Interviewer: How does a small protein grip a surface where greasy side chains lie among serines, asparagines and acidic residues? It has to cover the first kind while leaving the others with polar partners or water. That is the problem posed by our target, a CdiI immunity protein domain-containing protein from Pseudomonadota.

The target sequence: MKYENVRHMLKTVFCSDFNLAEDVAIGIYVNSLNSSGKIDEMRYELAECLRDQNVSWRDMLVNDEYEVLDFETEQEAKDYIKRILWQPLDKKAN

The starting minibinder, 66 residues long: SPEPEVSDEQDEKLKANRAHNIKEVAKKRGLTEEEVIEKLRESAERDGVEEPSEPLLLAWLVNLLQ

Structure prediction before any mutation:
Amino acid sequence: MKYENVRHMLKTVFCSDFNLAEDVAIGIYVNSLNSSGKIDEMRYELAECLRDQNVSWRDMLVNDEYEVLDFETEQEAKDYIKRILWQPLDKKAN
Amino acid sequence: SPEPEVSDEQDEKLKANRAHNIKEVAKKRGLTEEEVIEKLRESAERDGVEEPSEPLLLAWLVNLLQ
């Protein structure tokens, strides 16, 4: 499956089954990548994913394997993925 | 007024998520739940964490699920 690391985090951390608060879920996501040494790998995969014109962002968030959040438009879904997955990994360090 | 219910609610969700993921790791890797808990202790030792928070435990379990 293309973008396996992105899908893994959506399925395990952001899945609606447990409805974790967004800031809690983002923290777990960042800590998981830090602990596994995969921040750069995820950043590269996300950049590739977000520029892929063949990806449905709504399907990335809601599909047969998992459900995160069902948006009405592709742009809303994409903006959400940027907020929860991309922005926490942005190179603007404190 | 009473303490925010959100804090207790999130604590319950974190513990339920941890319990669920321990079972999923055990199933995926053919381990007992006790063996998964031991892997979490190893992660704590590796990272030098004596009393890991619920979010940190979940972060380690997320890695074990991959």

Designer: Every structure and binding outcome here is predicted by computation, and none is measured.

Interviewer: In the binder's third helix, P55 grazes target I28 and L58 rests against it. True or false: P to L at position 55 with L to V at position 58 makes a weaker binder.

Designer: True, it is predicted to be far weaker. L55 only brushes target V24, and V58 brushes L20 and I28. The binder shifts, its Q10 and K13 lose their hydrogen bonds to the target backbone, and its E24 approaches the like-charged target D17. Those changes probably outweigh the contacts it picks up.

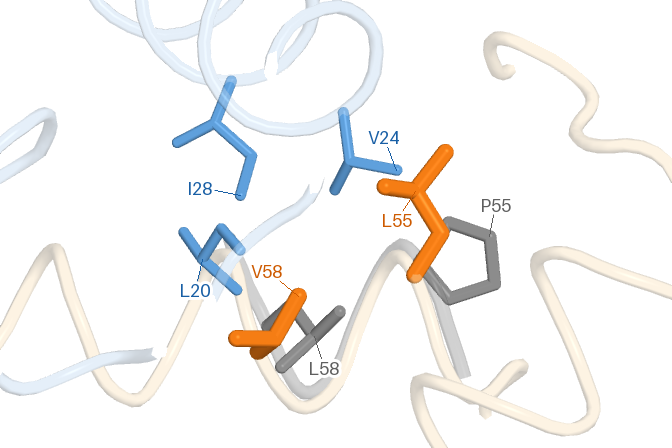
P to L at position 55 and L to V at position 58, with old side chains gray, new ones orange, and target L20, V24 and I28 blue. Only one of the repeated predictions is pictured each time, with dashes for its possible hydrogen bonds; the text counts only contacts that most of the models share.

Interviewer: Binder N17, in the first helix, lies against target F18. What would you anticipate from N to M at position 17, again with L to V at position 58?

Designer: A steep predicted decline. The binder sits differently, and neither new residue keeps a steady contact. The effects of the two replacements cannot be separated.

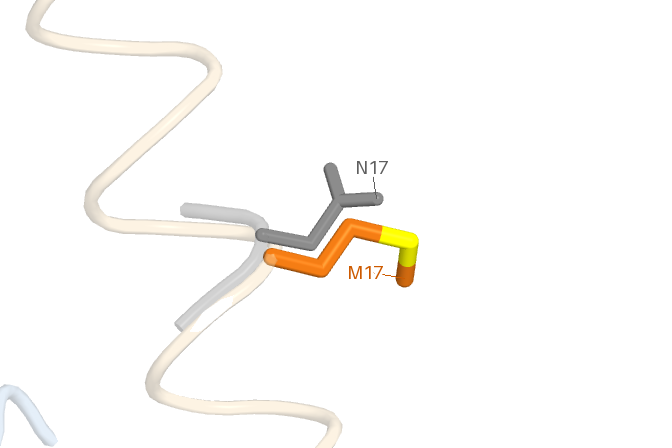
N to M at position 17, with no target residue drawn.

Interviewer: Binder A16 just reaches target F18, as P55 does I28. Is the mutant with A to T at position 16 and P to W at position 55 a weaker or stronger partner?

Designer: Much weaker, it appears from the prediction, with no reliable placement on the target. Threonine is a poorer helix former than alanine and tryptophan is bulky, so either could be responsible.

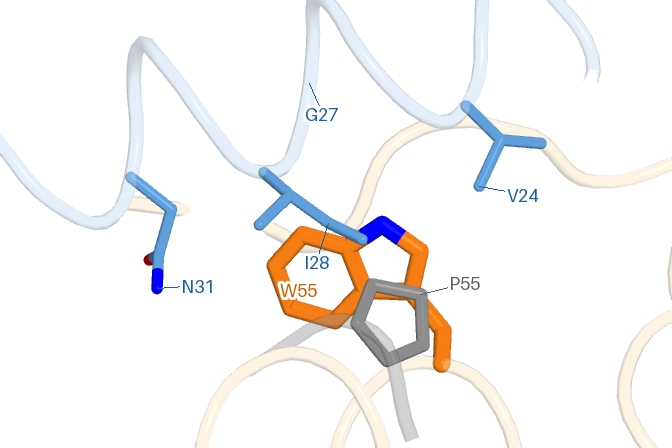
P to W at position 55, with target V24, G27, I28 and N31.

Interviewer: Binder D47, in the second helix, skims target S35, while L65 in the third skims H8 and T12. Assess whether D to I at position 47 with L to N at position 65 gains or loses affinity.

Designer: It is expected to lose a great deal, and no dependable complex emerges. Such faint original contacts do not explain the loss.

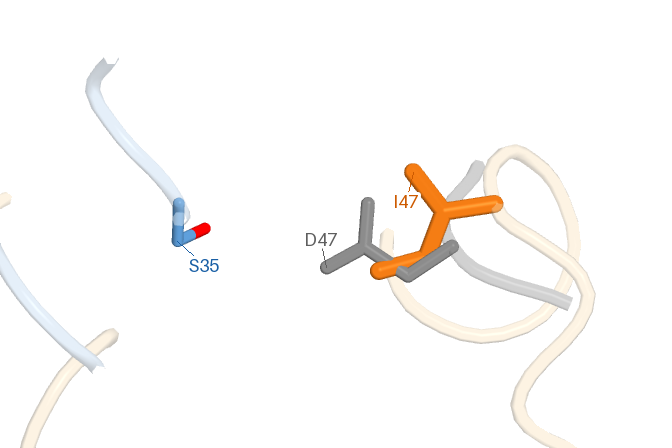
D to I at position 47, overlaid on the parent pose beside target S35.

Interviewer: In the first helix, Q10 touches target L20 and A21 and hydrogen-bonds to the A21 backbone, while H20 leans on target F18. True or false: Q to I at position 10 with H to S at position 20 weakens binding.

Designer: True, predicted binding falls sharply and the pose becomes uncertain. Isoleucine's side chain cannot make that hydrogen bond, and serine may be too short to cover F18.

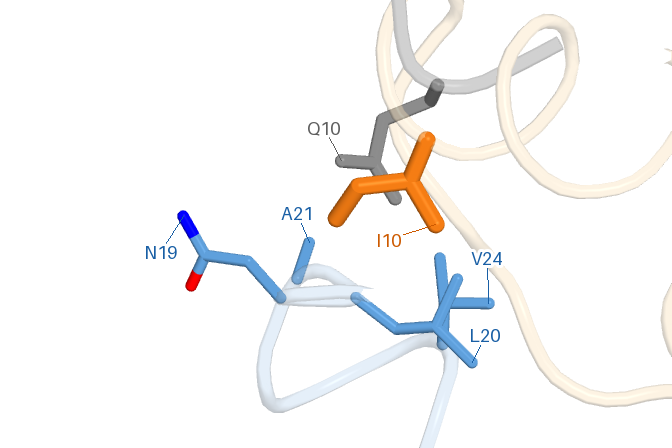
Q to I at position 10, overlaid on the parent pose beside target N19, L20, A21 and V24.

Interviewer: Binder A59 nestles against target N31 and S32, its backbone bonding to S32, and L65 lightly meets H8 and T12. What would you expect from A to E at position 59 with L to P at position 65?

Designer: A large decline in modelled binding. The binder takes another pose, with neither residue in steady contact. Glutamate may not fit where alanine does, and proline may disturb the end of the helix.

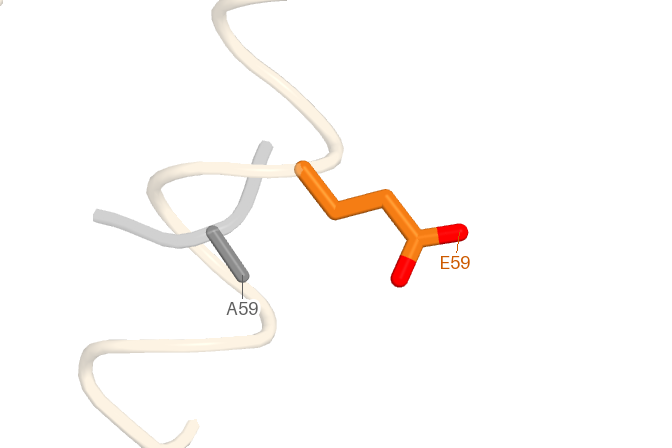
A to E at position 59, with no target residue drawn.

Interviewer: Binder Q10 bonds to the backbone of target A21, and K13 lies along target N19 and bonds to its backbone. Does Q to D at position 10 with K to F at position 13 give a weaker or stronger partner?

Designer: A far weaker one, the prediction suggests, without a trustworthy pose. Neither new side chain can donate a hydrogen bond, which plausibly loosens the hold on this target loop.

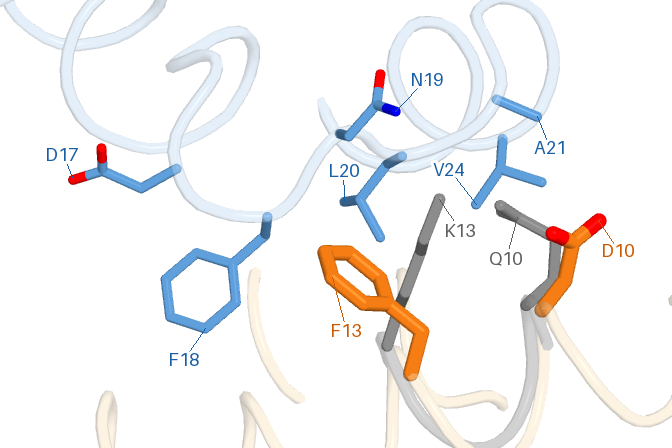
Q to D at position 10 and K to F at position 13, overlaid on the parent pose near target F18, N19, L20 and A21.

Interviewer: Binder N17 and H20 both touch target F18. Is N to M at position 17 with H to R at position 20 likely to gain or lose affinity?

Designer: It is predicted to gain substantially, and this mutant becomes the parent sequence. M17 covers target F18 and L20, while R20 lies against F18 and D17 and forms a salt bridge with D17. Binder L14 also reaches target V24, though A59 loses its backbone bond to S32. Arginine probably suits an acid beside an aromatic ring, and methionine the greasy patch next to it, but neither is tested alone.

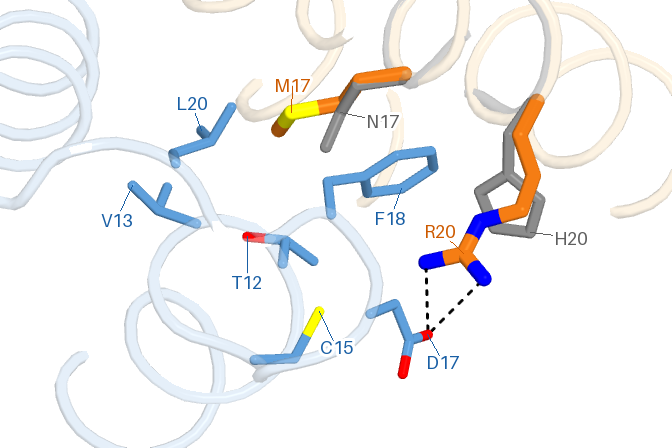
N to M at position 17 and H to R at position 20, with target residues including D17, F18 and L20.

Interviewer: Binder Q10 now bonds to the backbones of target N19 and A21, and M17 covers F18 and L20. True or false: Q to Y at position 10 with M to S at position 17 weakens binding.

Designer: True, by a wide predicted margin, and the binder finds no convincing position. Tyrosine may be unable to reproduce glutamine's bonding geometry, and serine offers little nonpolar surface.

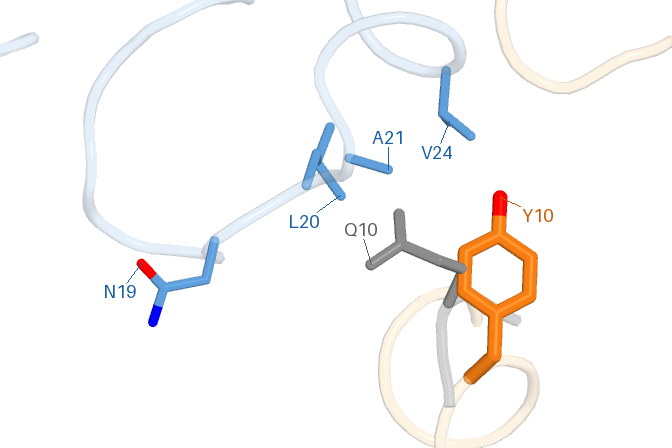
Q to Y at position 10, overlaid on the parent pose beside target N19, L20, A21 and V24.

Interviewer: Binder Q10 holds that same loop, and W60 in the third helix hydrogen-bonds to target S35. What do you anticipate from Q to W at position 10 with W to S at position 60?

Designer: A severe computed decline, with no reliable pose. The large ring may crowd the loop, while serine probably falls short of S35.

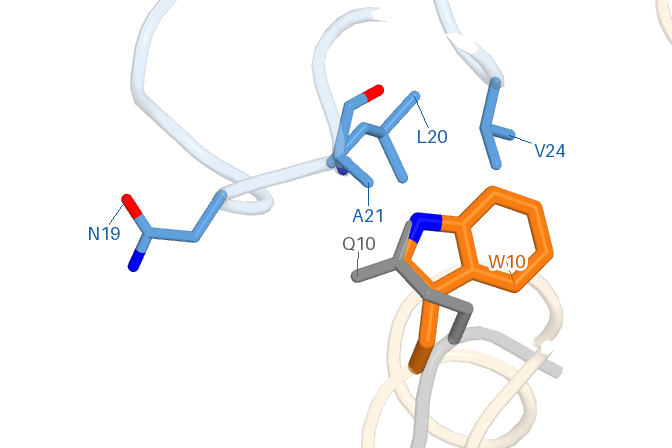
Q to W at position 10, overlaid on the parent pose beside target N19, L20, A21 and V24.

Interviewer: Take binder Q10, on the target loop, and P55, which hardly reaches target I28. Is the mutant with Q to I at position 10 and P to M at position 55 weaker or stronger?

Designer: Weaker, as modelled. I10 meets target V24, and M55 spreads over V24, G27 and I28. However, glutamine's backbone bonds disappear, and binder L14 comes away from target L20 and V24. The added greasy contact apparently does not repay those losses.

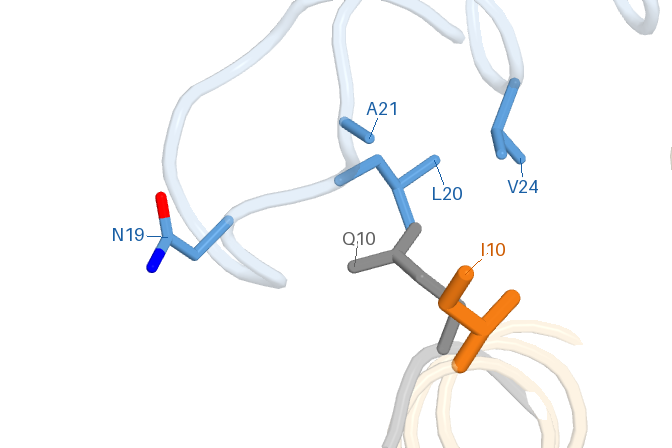
Q to I at position 10, with target N19, L20, A21 and V24.

Interviewer: Binder A59 sits against target N31 and S32, and N63 bonds to both the side chain and backbone of S32. Assess A to L at position 59 with N to D at position 63.

Designer: It is expected to lose much of its affinity, and its placement is unresolved. Leucine may hold the helices apart, while aspartate trades a hydrogen-bond donor for a charge.

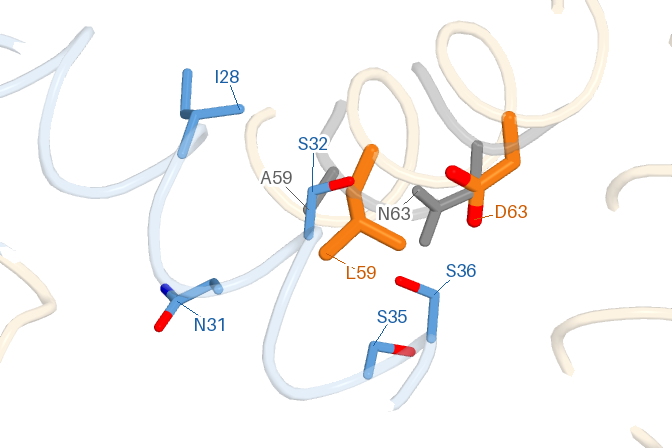
A to L at position 59 and N to D at position 63, with target I28, N31, S32, S35 and S36.

Interviewer: Binder R20 pairs with target D17 and touches F18, and A59 adjoins N31 and S32. True or false: R to Q at position 20 with A to E at position 59 makes a weaker binder.

Designer: True, far weaker in the prediction, with no dependable complex. Glutamine cannot form the salt bridge. Each mutant that enlarges A59 also fares badly, which suggests tight space, although each carries another replacement.

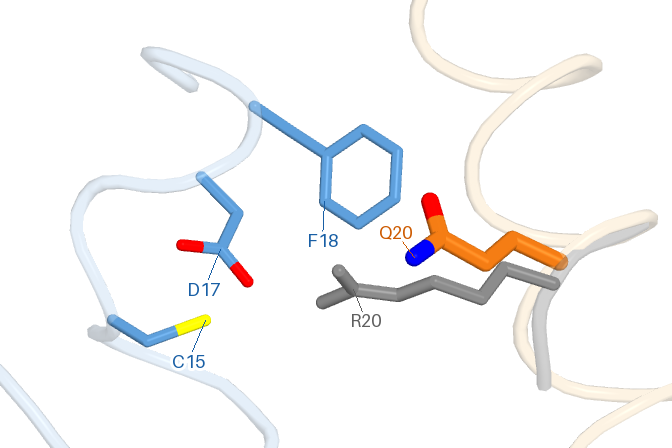
R to Q at position 20, overlaid on the parent pose beside target C15, D17 and F18.

Interviewer: In this parent sequence, P55 still grazes target I28 and L58 rests on it. What would you anticipate here from P to L at position 55 with L to V at position 58?

Designer: A predicted improvement, so this becomes the parent sequence. L55 lies across target G27, I28 and N31, and V58 keeps the contact with I28. Binder Q10 gains target V24, M17 gains I28 and L56 gains N31, though Q10 loses its bond to N19 and L14 leaves L20. The same pair fares very badly in the starting design. Perhaps M17 and R20 steady the first helix enough for the third to adjust without dislodging the binder.

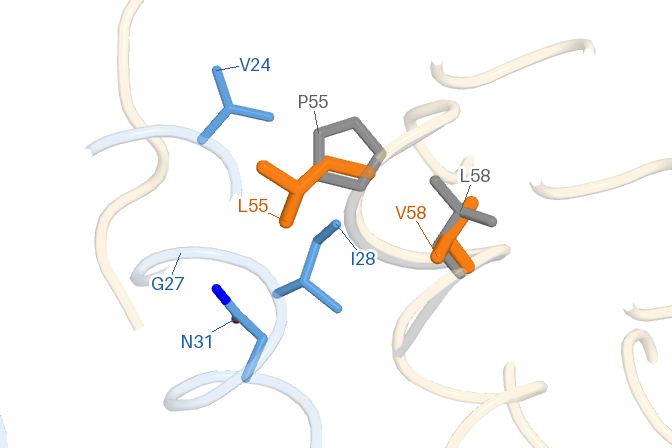
P to L at position 55 and L to V at position 58, with target V24, G27, I28 and N31.

Interviewer: Binder K13 bonds to the backbone of target N19, and M17 touches F18, L20 and I28. Does K to R at position 13 with M to Q at position 17 give a weaker or stronger partner?

Designer: Apparently neither. Predicted binding holds, and the parent sequence stays. R13 does what lysine does, while Q17 keeps only F18. Binder Q10 and L14 regain their lost contacts, as A16 and R20 give up some packing. Methionine therefore seems dispensable in this setting.

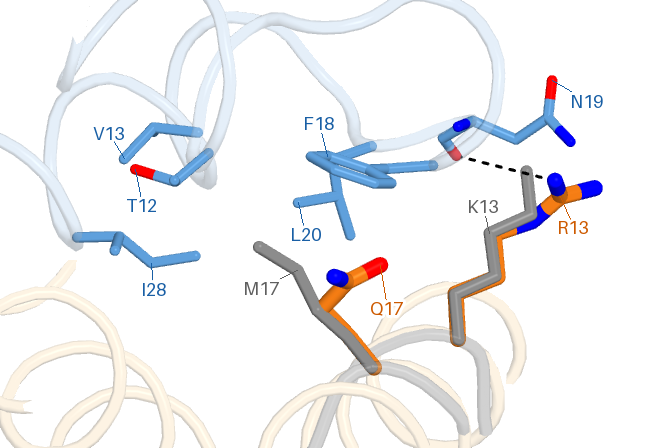
K to R at position 13 and M to Q at position 17, with target residues including F18, N19, L20 and I28.

Interviewer: Binder S1, in the opening loop, hydrogen-bonds to target N34, and V58 touches I28. Assess S to L at position 1 with V to L at position 58.

Designer: Computed affinity is about the same, so neither replacement is kept. L1 lies against target N31 and N34 without the hydrogen bond, and L58 still touches I28. Binder P2 gains target G27 and V30, while M17 and A59 lose I28, so the changes may offset one another. This hints that L55 matters more than V58, without isolating it.

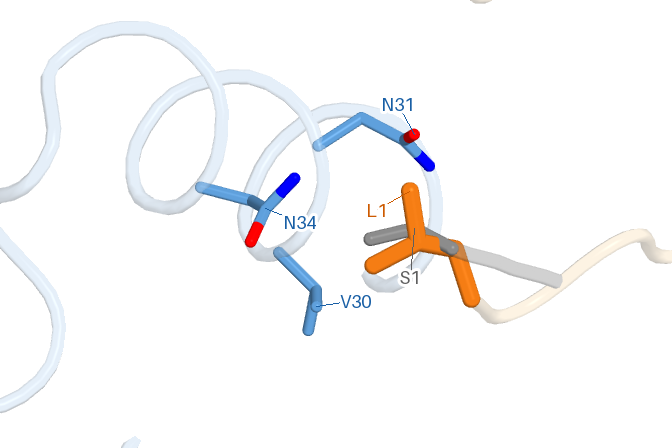
S to L at position 1, with target V30, N31 and N34.

Interviewer: Which sequence ranks best overall?

Designer: The one carrying M17, R20, L55 and V58. It is predicted to bind far better than the start, with a confidently modelled interface.

Its sequence: SPEPEVSDEQDEKLKAMRARNIKEVAKKRGLTEEEVIEKLRESAERDGVEEPSELLLVAWLVNLLQ

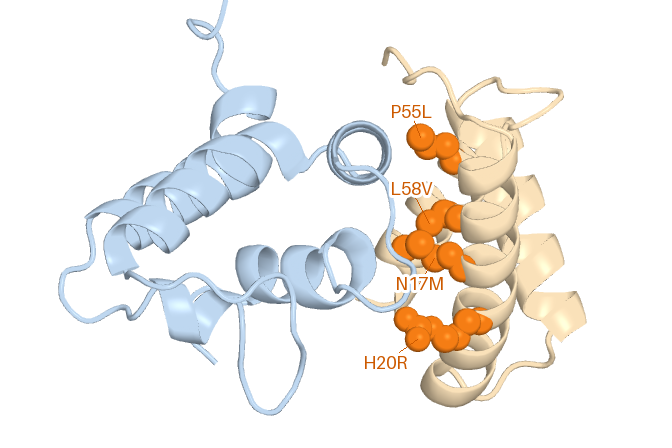
The whole final complex, with the target pale blue, the binder pale orange and side chains that differ from the start as orange spheres.

Interviewer: What does this target want from a binder?

Designer: Along the first helix, the predictions favor hydrogen-bond donors facing the backbone of target N19 and A21: glutamine at position 10, and lysine or arginine at 13. They favor arginine at 20 against target D17 and F18, and a long side chain at 17 over F18, either methionine or, alongside R13, glutamine.

Along the third helix, once M17 and R20 are present, they favor leucine at 55 and valine or leucine at 58 around target I28. The best design also keeps a small A59 against target N31 and S32, W60 and N63 bonding to S35 and S32, and a nonpolar V62 against M9, T12 and V13.

They disfavor replacing Q10, enlarging A59 or stripping out the donors that meet the target's polar groups. Because the replacements come in pairs, these preferences are inferences, and a pair that is disfavored in one parent sequence can be favored in another.